The starting design is a nanobody (VHH) modelled against a YCII-related domain-containing protein from Pseudomonadota.

Target sequence: MHYVIHCLDHDGAVDKRLANYEDHKAYLAQAPVKTVISGPLLADDEETMIGSCFVLEADSLAEVEDFNRNDPFAKVGLWKSVSIRPFSKRVDNR

Starting nanobody: QVQLQESGGGLVQPGGSLRLSCAASGFTFDSYFSNWVRQAPEKGLEWVSAILGSKGKKYYKDSVKGRFTVSRDNAKNTLYLQMNSLKPEDAAQYYCAKEIFRGGYWKEYRGQGTQVTVSS

Here is the predicted structure of the unmutated complex.
């Protein structure tokens, strides 16, 4: 099953994001879920990072929730909101 | 092919200054994210500073604010880190990194680094 995670940072949190980015990358490299695509969400200027978005392949919602909860970004309280939804992949032109 | 070459490291006394440079070649103009990271012998990679976006917004780790200044010269495709008031805890291998859009995704490139040593 595919899942989408949509996370928004607290206001003015770019330095906090940058300070934890190396730990976040290390976490993703060893995480048990299959990341299909991920990256930062951007503000309307298309440059300023304001969040994180993931499309994952996993066996259950609980597995995705555990993955998200253990992210170094989550542990330092970077995100003011997190939304997780099952996702039906209809088109994939990658 | 993208290549990054750091330079300007060396040995300085506490309170001294160094200016690091990072020359980039072979990159496409799509890159807007450049940063400095460092690695001390007993620690993992630690983020130091970033310059981001078309307007060049600058960000710093709290422990270096007021002492370090990041800048870039897009015409020369070069990133700089001016390091003042150096402390023994700043001693590390310093790397520049750039994220470049290639093959439909952002990819990070990192140089071989330059050593900064701070000792009395």
């Amino acid at each position: 099953m595919h899942y989408v995670i949509h996370c928004l940072d607290h206001d003015g949190a770019v330095d906090k994001r940058l300070a934890n980015y190396e730990d976040h990358k290390a976490y993703l490299a060893q995480a048990p879920v299959k990341t299909v695509i991920s990256g930062p969400l951007l503000a309307d200027d298309e440059e300023t990072m304001i969040g994180s978005c993931f499309v994952l392949e996993a066996d259950s919602l609980a597995e995705v929730e555990d993955f998200n909860r253990n992210d170094p970004f989550a542990k330092v309280g970077l995100w003011k909101s997190v939304s997780i939804r099952p996702f039906s992949k209809r088109v994939d032109n990658r | 092919q993208v290549q990054l070459q750091e330079s300007g490291g060396g040995l300085v006394q506490p309170g001294g200054s160094l200016r690091l440079s990072c020359a980039a070649s072979g990159f496409t103009f799509d890159s807007y994210f450049s940063n400095w990271v460092r690695q001390a012998p007993e620690k993992g990679l630690e983020w130091v500073s970033a310059i981001l976006g078309s307007k060049g917004k600058k960000y710093y780790k709290d422990s270096v604010k007021g002492r370090f200044t990041v800048s870039r010269d897009n015409a020369k495709n070069t990133l700089y880190l001016q390091m003042n008031s150096l402390k023994p805890e700043d001693a590390a291998q310093y790397y520049c990194a750039k994220e470049i859009f290639r093959g439909g995704y952002w990819k990070e490139y990192r140089g071989q680094g330059t050593q900064v040593t701070v000792s009395s």

Residues are numbered sequentially along each chain, not by an antibody scheme. The binder's F33, W47 and Y59 cover a helical patch made of target V14, L18, A19 and Y21, and its V37 rests on target E22. Binder E99 hydrogen bonds to target Y21, and binder S54 to E47 in an acidic target loop. Salt bridges join binder K65, E108 and R110 to target D15, K25 and E22, respectively.

Every structure and outcome here is computed, so each verdict reflects a predicted interface and not a laboratory measurement. Each mutant is compared with the parent sequence, the best design up to that point, and all substitutions are in the binder.

What does Y32→V/G53→A do in CDR1 and CDR2?

Result: The mutant scores below the parent sequence. Both original residues only graze target E47, and the altered binder cannot be placed with confidence. Losing the ring or the glycine's flexibility could be responsible, but the two effects are not separated.

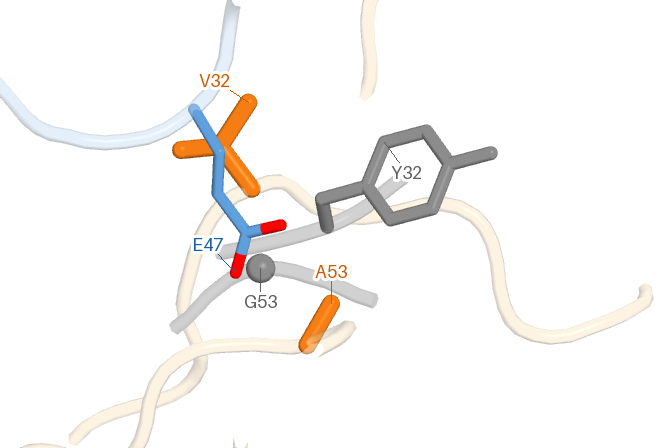
Y32→V/G53→A beside target E47, with old side chains in gray, new ones in orange and the target's residues in blue. In every panel, a dashed line is a polar contact in that particular model; the text follows the consensus of the predictions, so the two can differ.

How does K55→R/E99→S fare?

Result: It scores far below the parent sequence, with no reliable binding arrangement. K55 in CDR2 only brushes target E47, whereas E99 in CDR3 hydrogen bonds to target Y21. Arginine preserves the positive charge, so the shorter serine is the likelier cause, though this pair cannot prove it.

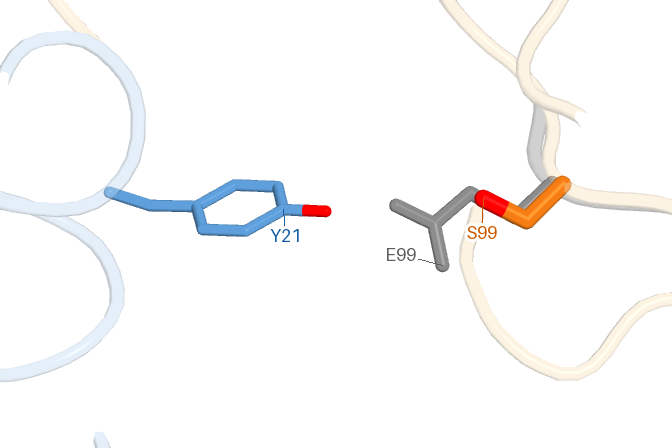
E99→S with target Y21.

What happens when Y59→D puts an acid in CDR2?

Result: This mutant falls far below the parent sequence. Tyrosine lies against target V14 and L18, and with aspartate the complex becomes uncertain. The substitution probably removes cover from a nonpolar patch while bringing negative charge near target D15.

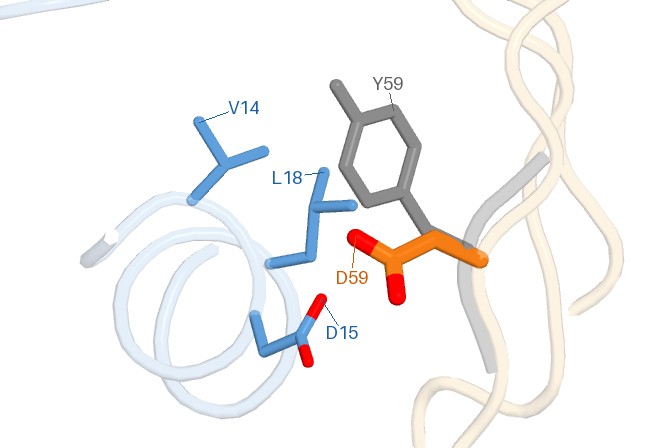
Y59→D with target V14, D15 and L18.

What about a positive charge in CDR1, through Y32→R?

Result: The mutant scores about level with the parent sequence and is not kept. A faint contact with target E47 gives way to an equally faint one with target E46. Although the loop is acidic, the arginine forms no salt bridge.

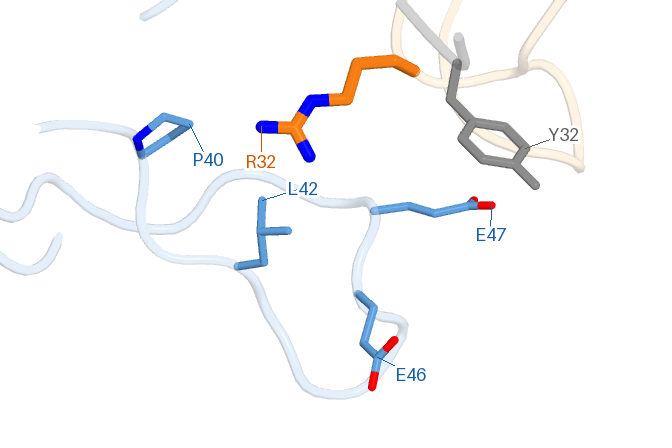
Y32→R with target P40, L42, E46 and E47.

How does L52→I, which moves a side-chain branch in CDR2, compare?

Result: The two score about the same, and leucine stays. Leucine skims target M49, while isoleucine leans on target L18, and binder W47 gains contact with target D15. A similar hydrophobic side chain seems tolerated, but the added contacts bring no clear advantage.

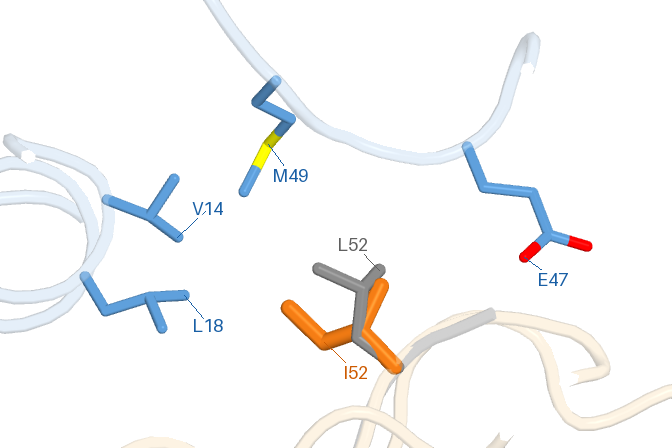
L52→I with target V14, L18, E47 and M49.

What comes of two arginines, K55→R/G104→R?

Result: The pair scores above the parent sequence and is carried forward. R55 only grazes target E47, as lysine does. In CDR3, G104 has no consistent contact, and R104 lies near target R94, a pairing of like charges that would normally repel. These contacts do not explain the gain, and neither substitution can be credited alone.

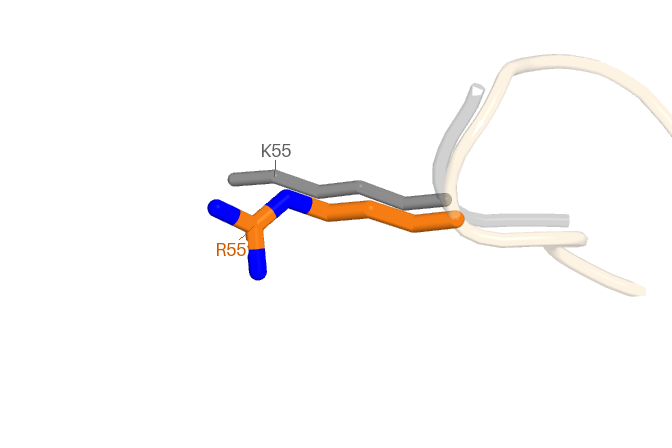
K55→R, with no target residue near enough to be drawn.

Where does F33→L, replacing a CDR1 ring with a branched chain, leave the design?

Result: It scores above the parent sequence, and L33 is kept. In the parent, F33 has shifted onto target M49, while leucine sits against target L18 and Y21. Binder V37 regains target E22, although binder E99 stops packing against target Y21. The smaller side chain may let this face settle more closely on the helical patch.

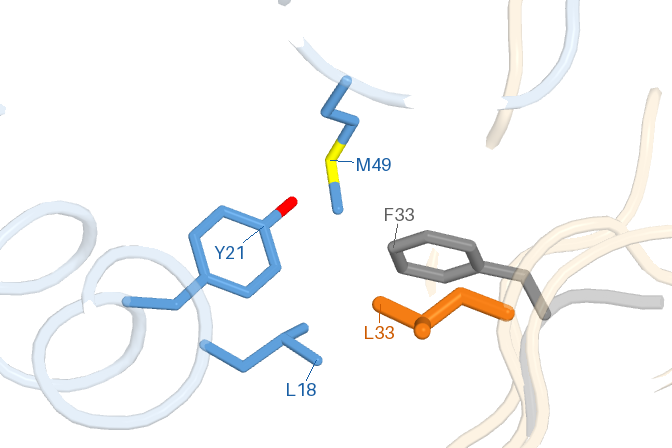
F33→L with target L18, Y21 and M49.

What does G53→K do beside the target's acidic loop?

Result: The mutant comes in below the parent sequence. Glycine lightly touches target E47, but lysine finds no lasting partner, and binder L33 loses target Y21. Adding a side chain here may disturb the fit without earning a charge pair in return.

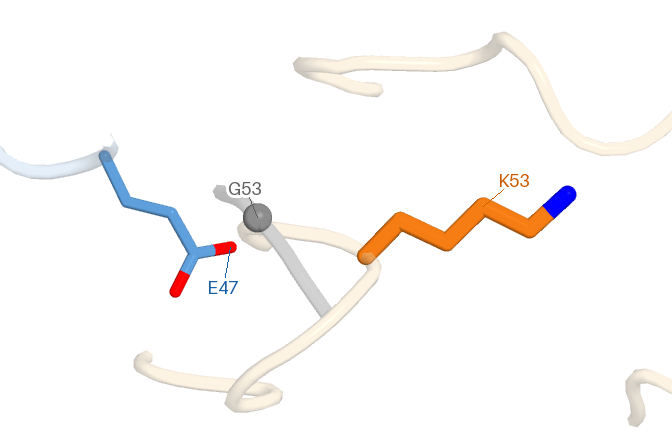
G53→K with target E47.

How do two tyrosines, L33→Y/G53→Y, perform?

Result: They score roughly even with the parent sequence and are not adopted. Y33 keeps target L18, trades target Y21 for V14 and M49, and hydrogen bonds to the M49 backbone. Y53, like glycine, hardly reaches target E47.

Elsewhere, binder W47 and L52 gain target D15 and E47, respectively. Against that, binder Y32 loses its packing and hydrogen bond with target E47, binder V37 leaves target E22, and binder D62 nears the like-charged target D15. Gains and losses appear to cancel.

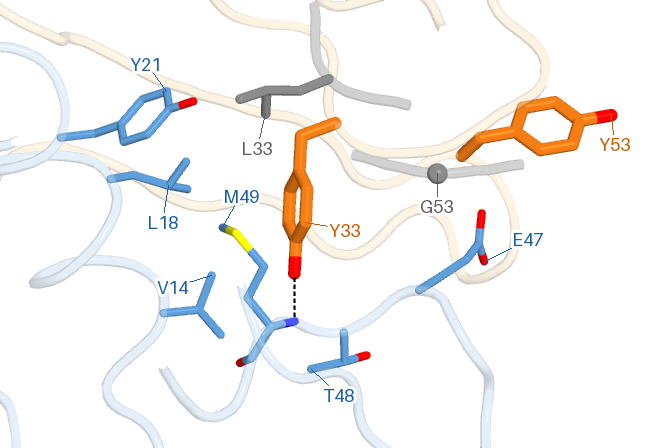
L33→Y/G53→Y with target V14, L18, Y21, E47 and M49.

What follows from L52→K/G53→H at adjacent CDR2 positions?

Result: The mutant scores far below the parent sequence. In the parent, L52 rests on target M49 and G53 skims target E47, but the mutant yields no trustworthy placement. A charge at a nonpolar contact and bulk in place of glycine are both plausible causes.

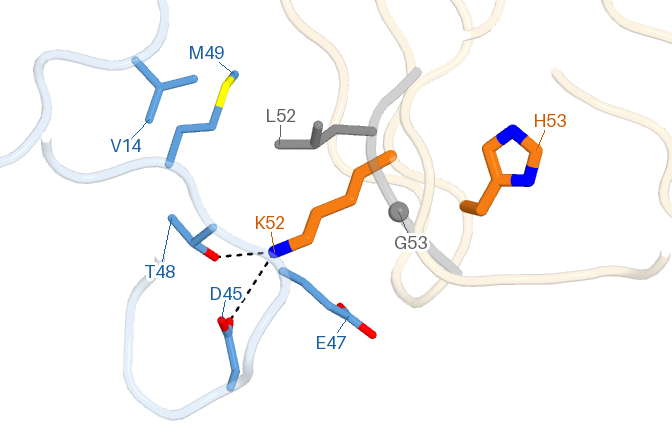
L52→K/G53→H with target V14, D45, E47, T48 and M49.

What is the effect of removing a hydroxyl with Y32→F?

Result: This mutant scores above the parent sequence and replaces it. Tyrosine contacts target E47 and M49 and hydrogen bonds to the E47 backbone. Phenylalanine gives up that bond, keeps both neighbours and adds target L42. A wholly nonpolar ring seems to suit the leucine and methionine here, even though binder D62 moves close to the like-charged target D15.

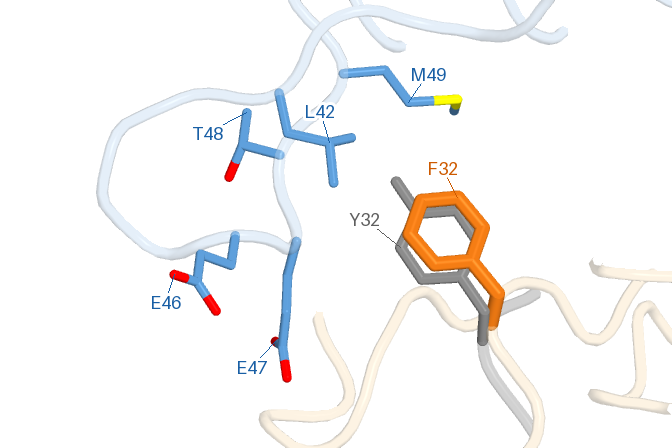
Y32→F with target L42, E47 and M49.

How does R55→Y, exchanging a charge for a ring, turn out?

Result: It scores below the parent sequence. The backbone of R55 hydrogen bonds to target E47, which tyrosine only brushes. A salt bridge appears between binder K65 and target D15, but apparently does not make up for the looser contact with the acidic loop.

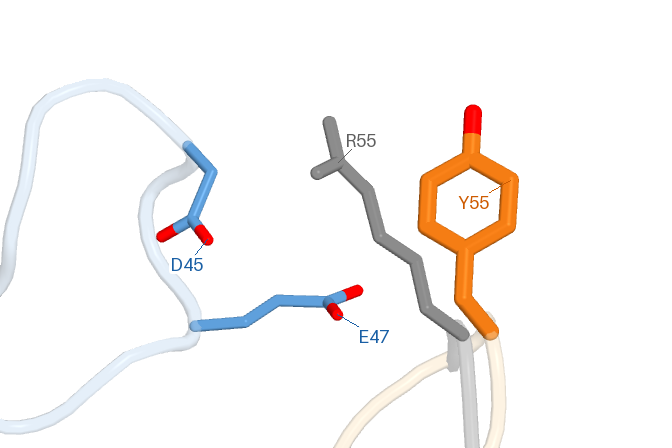
R55→Y with target D45 and E47.

What does G53→Y do on its own?

Result: The mutant lands far below the parent sequence. Tyrosine makes no more contact with target E47 than glycine does. Binder L33 loses target L18 and Y21, and binder L52 moves from target M49 to E47, although binder K65 pairs with target D15. The ring may displace the hydrophobic contacts around it. Its earlier neutral showing, alongside Y33 and Y32, suggests that the cost depends on its neighbours.

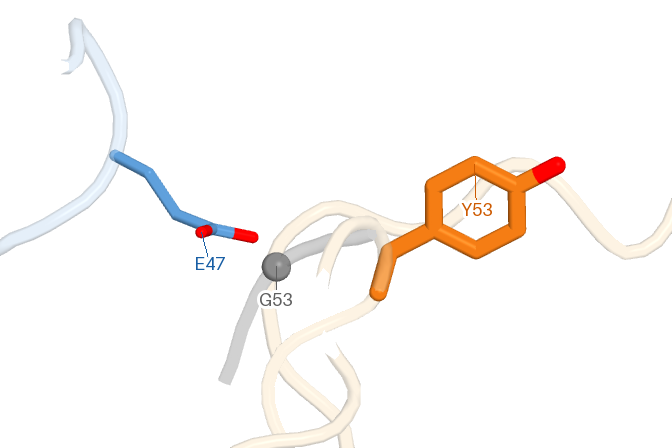
G53→Y with target E47.

What if F32→W enlarges the CDR1 ring?

Result: Tryptophan scores below the parent sequence. It retains target L42 and E47 but loses target M49, which suggests that the larger ring fits this surface less well than phenylalanine.

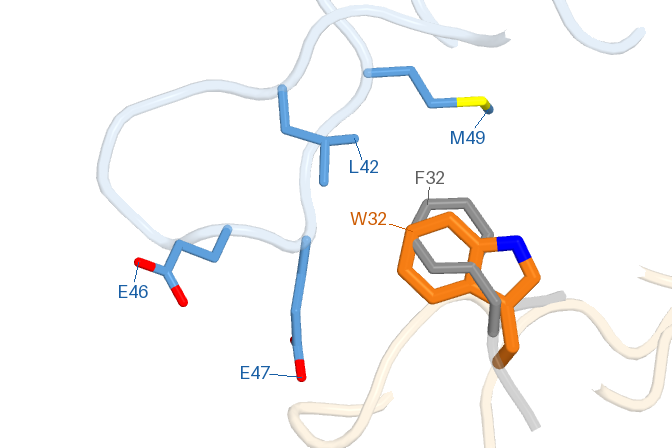
F32→W with target L42, E46, E47 and M49.

How does the design respond to L52→H?

Result: It scores far below the parent sequence. Histidine still lies against target M49, but binder F32 loses that residue and binder R55 loses its backbone hydrogen bond to target E47. Binder D62 also moves away from target D15, which should if anything help. A flat, polar ring probably supports the surrounding contacts less well than leucine or isoleucine.

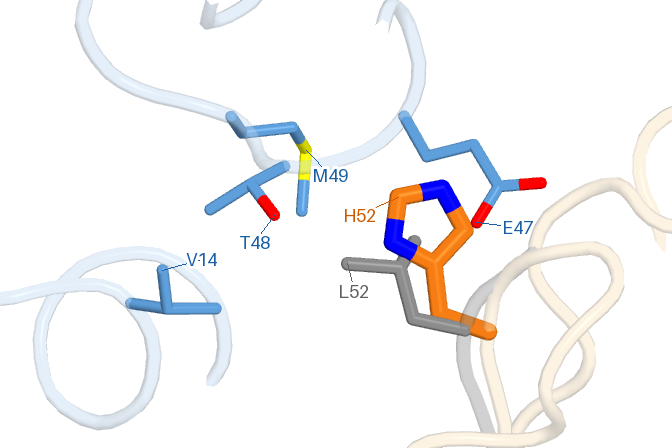
L52→H with target V14, E47, T48 and M49.

What does the combination F32→W/R55→Y give?

Result: Together they score far below the parent sequence. W32 keeps target L42 and M49 but swaps target E47 for P40, and Y55 lacks the backbone hydrogen bond to target E47. Binder L33, V37 and L52 lose target Y21, E22 and M49, respectively. Each substitution is unfavorable alone, and their costs appear to accumulate.

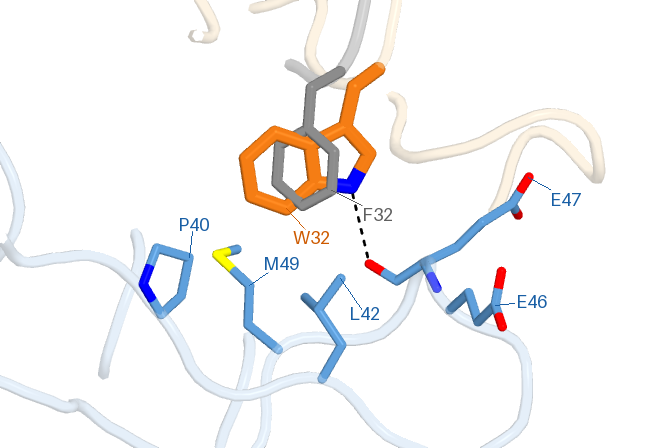
F32→W with target P40, L42, E46, E47 and M49.

And smaller residues at the same sites, F32→N/R55→A?

Result: This mutant also scores far below the parent sequence. Asparagine holds none of the ring's contacts, and alanine just touches target E47 without the backbone bond. Binder L33, V37 and L52 again lose target Y21, E22 and M49. New salt bridges, from binder K65 to target D15 and binder E99 to target K25, seem a poor exchange for that packing.

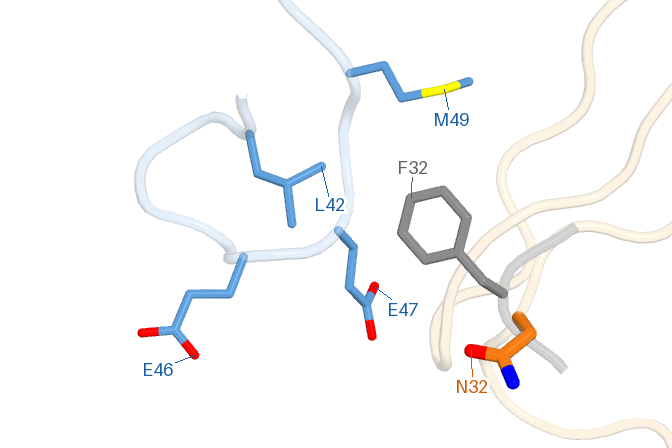
F32→N with target L42, E46, E47 and M49.

What does S54→K/Y105→V do in CDR2 and CDR3?

Result: The pair scores above the parent sequence, and both substitutions are kept. Lysine preserves the backbone hydrogen bond to target E47 but loses the one made by serine's side chain. Neither residue at binder position 105 touches the target consistently. Extra positive charge near the acidic loop may help, but the contacts do not account for the gain or show which substitution supplies it.

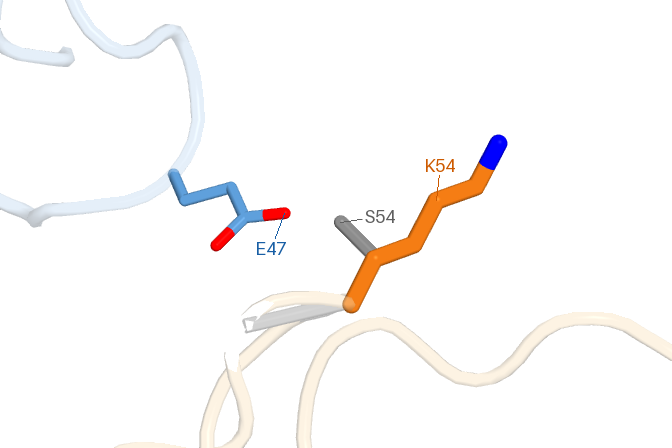
S54→K with target E47.

How does Y59→L, an aliphatic residue in place of the CDR2 ring, compare?

Result: Leucine scores below the parent sequence. It still meets target V14 and L18 but lacks tyrosine's contact with target D15. Taken with the aspartate mutant, this suggests that the position benefits from both nonpolar surface and the reach of tyrosine.

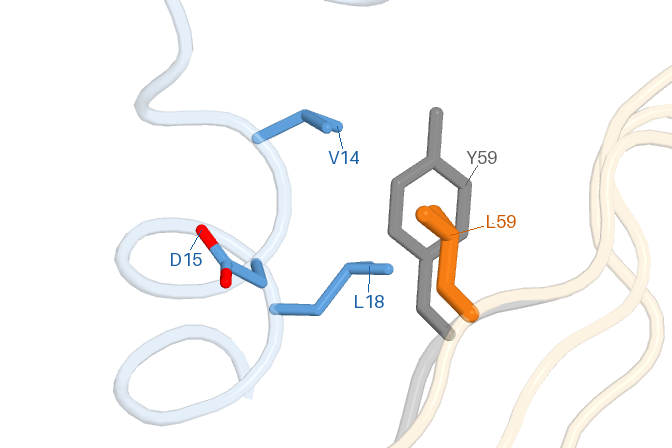
Y59→L with target V14, D15 and L18.

The best design overall is the one produced by S54→K/Y105→V. It carries Y32→F/F33→L/S54→K/K55→R/G104→R/Y105→V, scores far above the starting design and has a confidently predicted interface.

Final nanobody: QVQLQESGGGLVQPGGSLRLSCAASGFTFDSFLSNWVRQAPEKGLEWVSAILGKRGKKYYKDSVKGRFTVSRDNAKNTLYLQMNSLKPEDAAQYYCAKEIFRGRVWKEYRGQGTQVTVSS

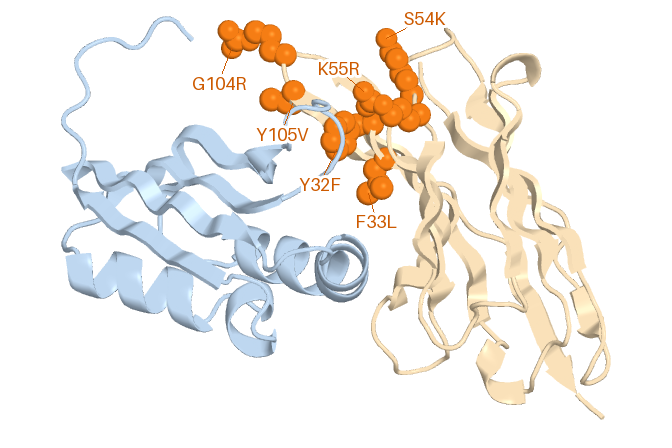
The final complex, with the target in pale blue, the binder in pale orange and the side chains that differ from the start as orange spheres.

What does this target want from a binder?

The predictions favor well-fitted hydrophobic side chains on two neighbouring surfaces. On the helical patch, binder L33 covers target L18 and Y21, binder Y59 spans target V14, D15 and L18, and framework W47 lies on target L18 and A19. On the second surface, binder F32 reaches target L42, E47 and M49, and is preferred to tyrosine or tryptophan. Nearby, binder position 52 suits leucine or isoleucine, and glycine is the safest choice at 53.

At the acidic loop, the favored design has basic residues at binder positions 54 and 55, both hydrogen bonding to target E47 through their backbones. In the final model, R55 also forms a salt bridge with target E47 and a hydrogen bond to the backbone of target D45. Binder E99, E108 and R110 keep their polar links to target Y21, K25 and E22, though none is tested alone.

The predictions argue against an acid at binder position 59, polar or charged residues at 52, added bulk at 53 and tyrosine at 55. They also discourage trading hydrophobic fit or the bonds to target E47 for a salt bridge elsewhere, since the mutants that make that exchange score below their parents.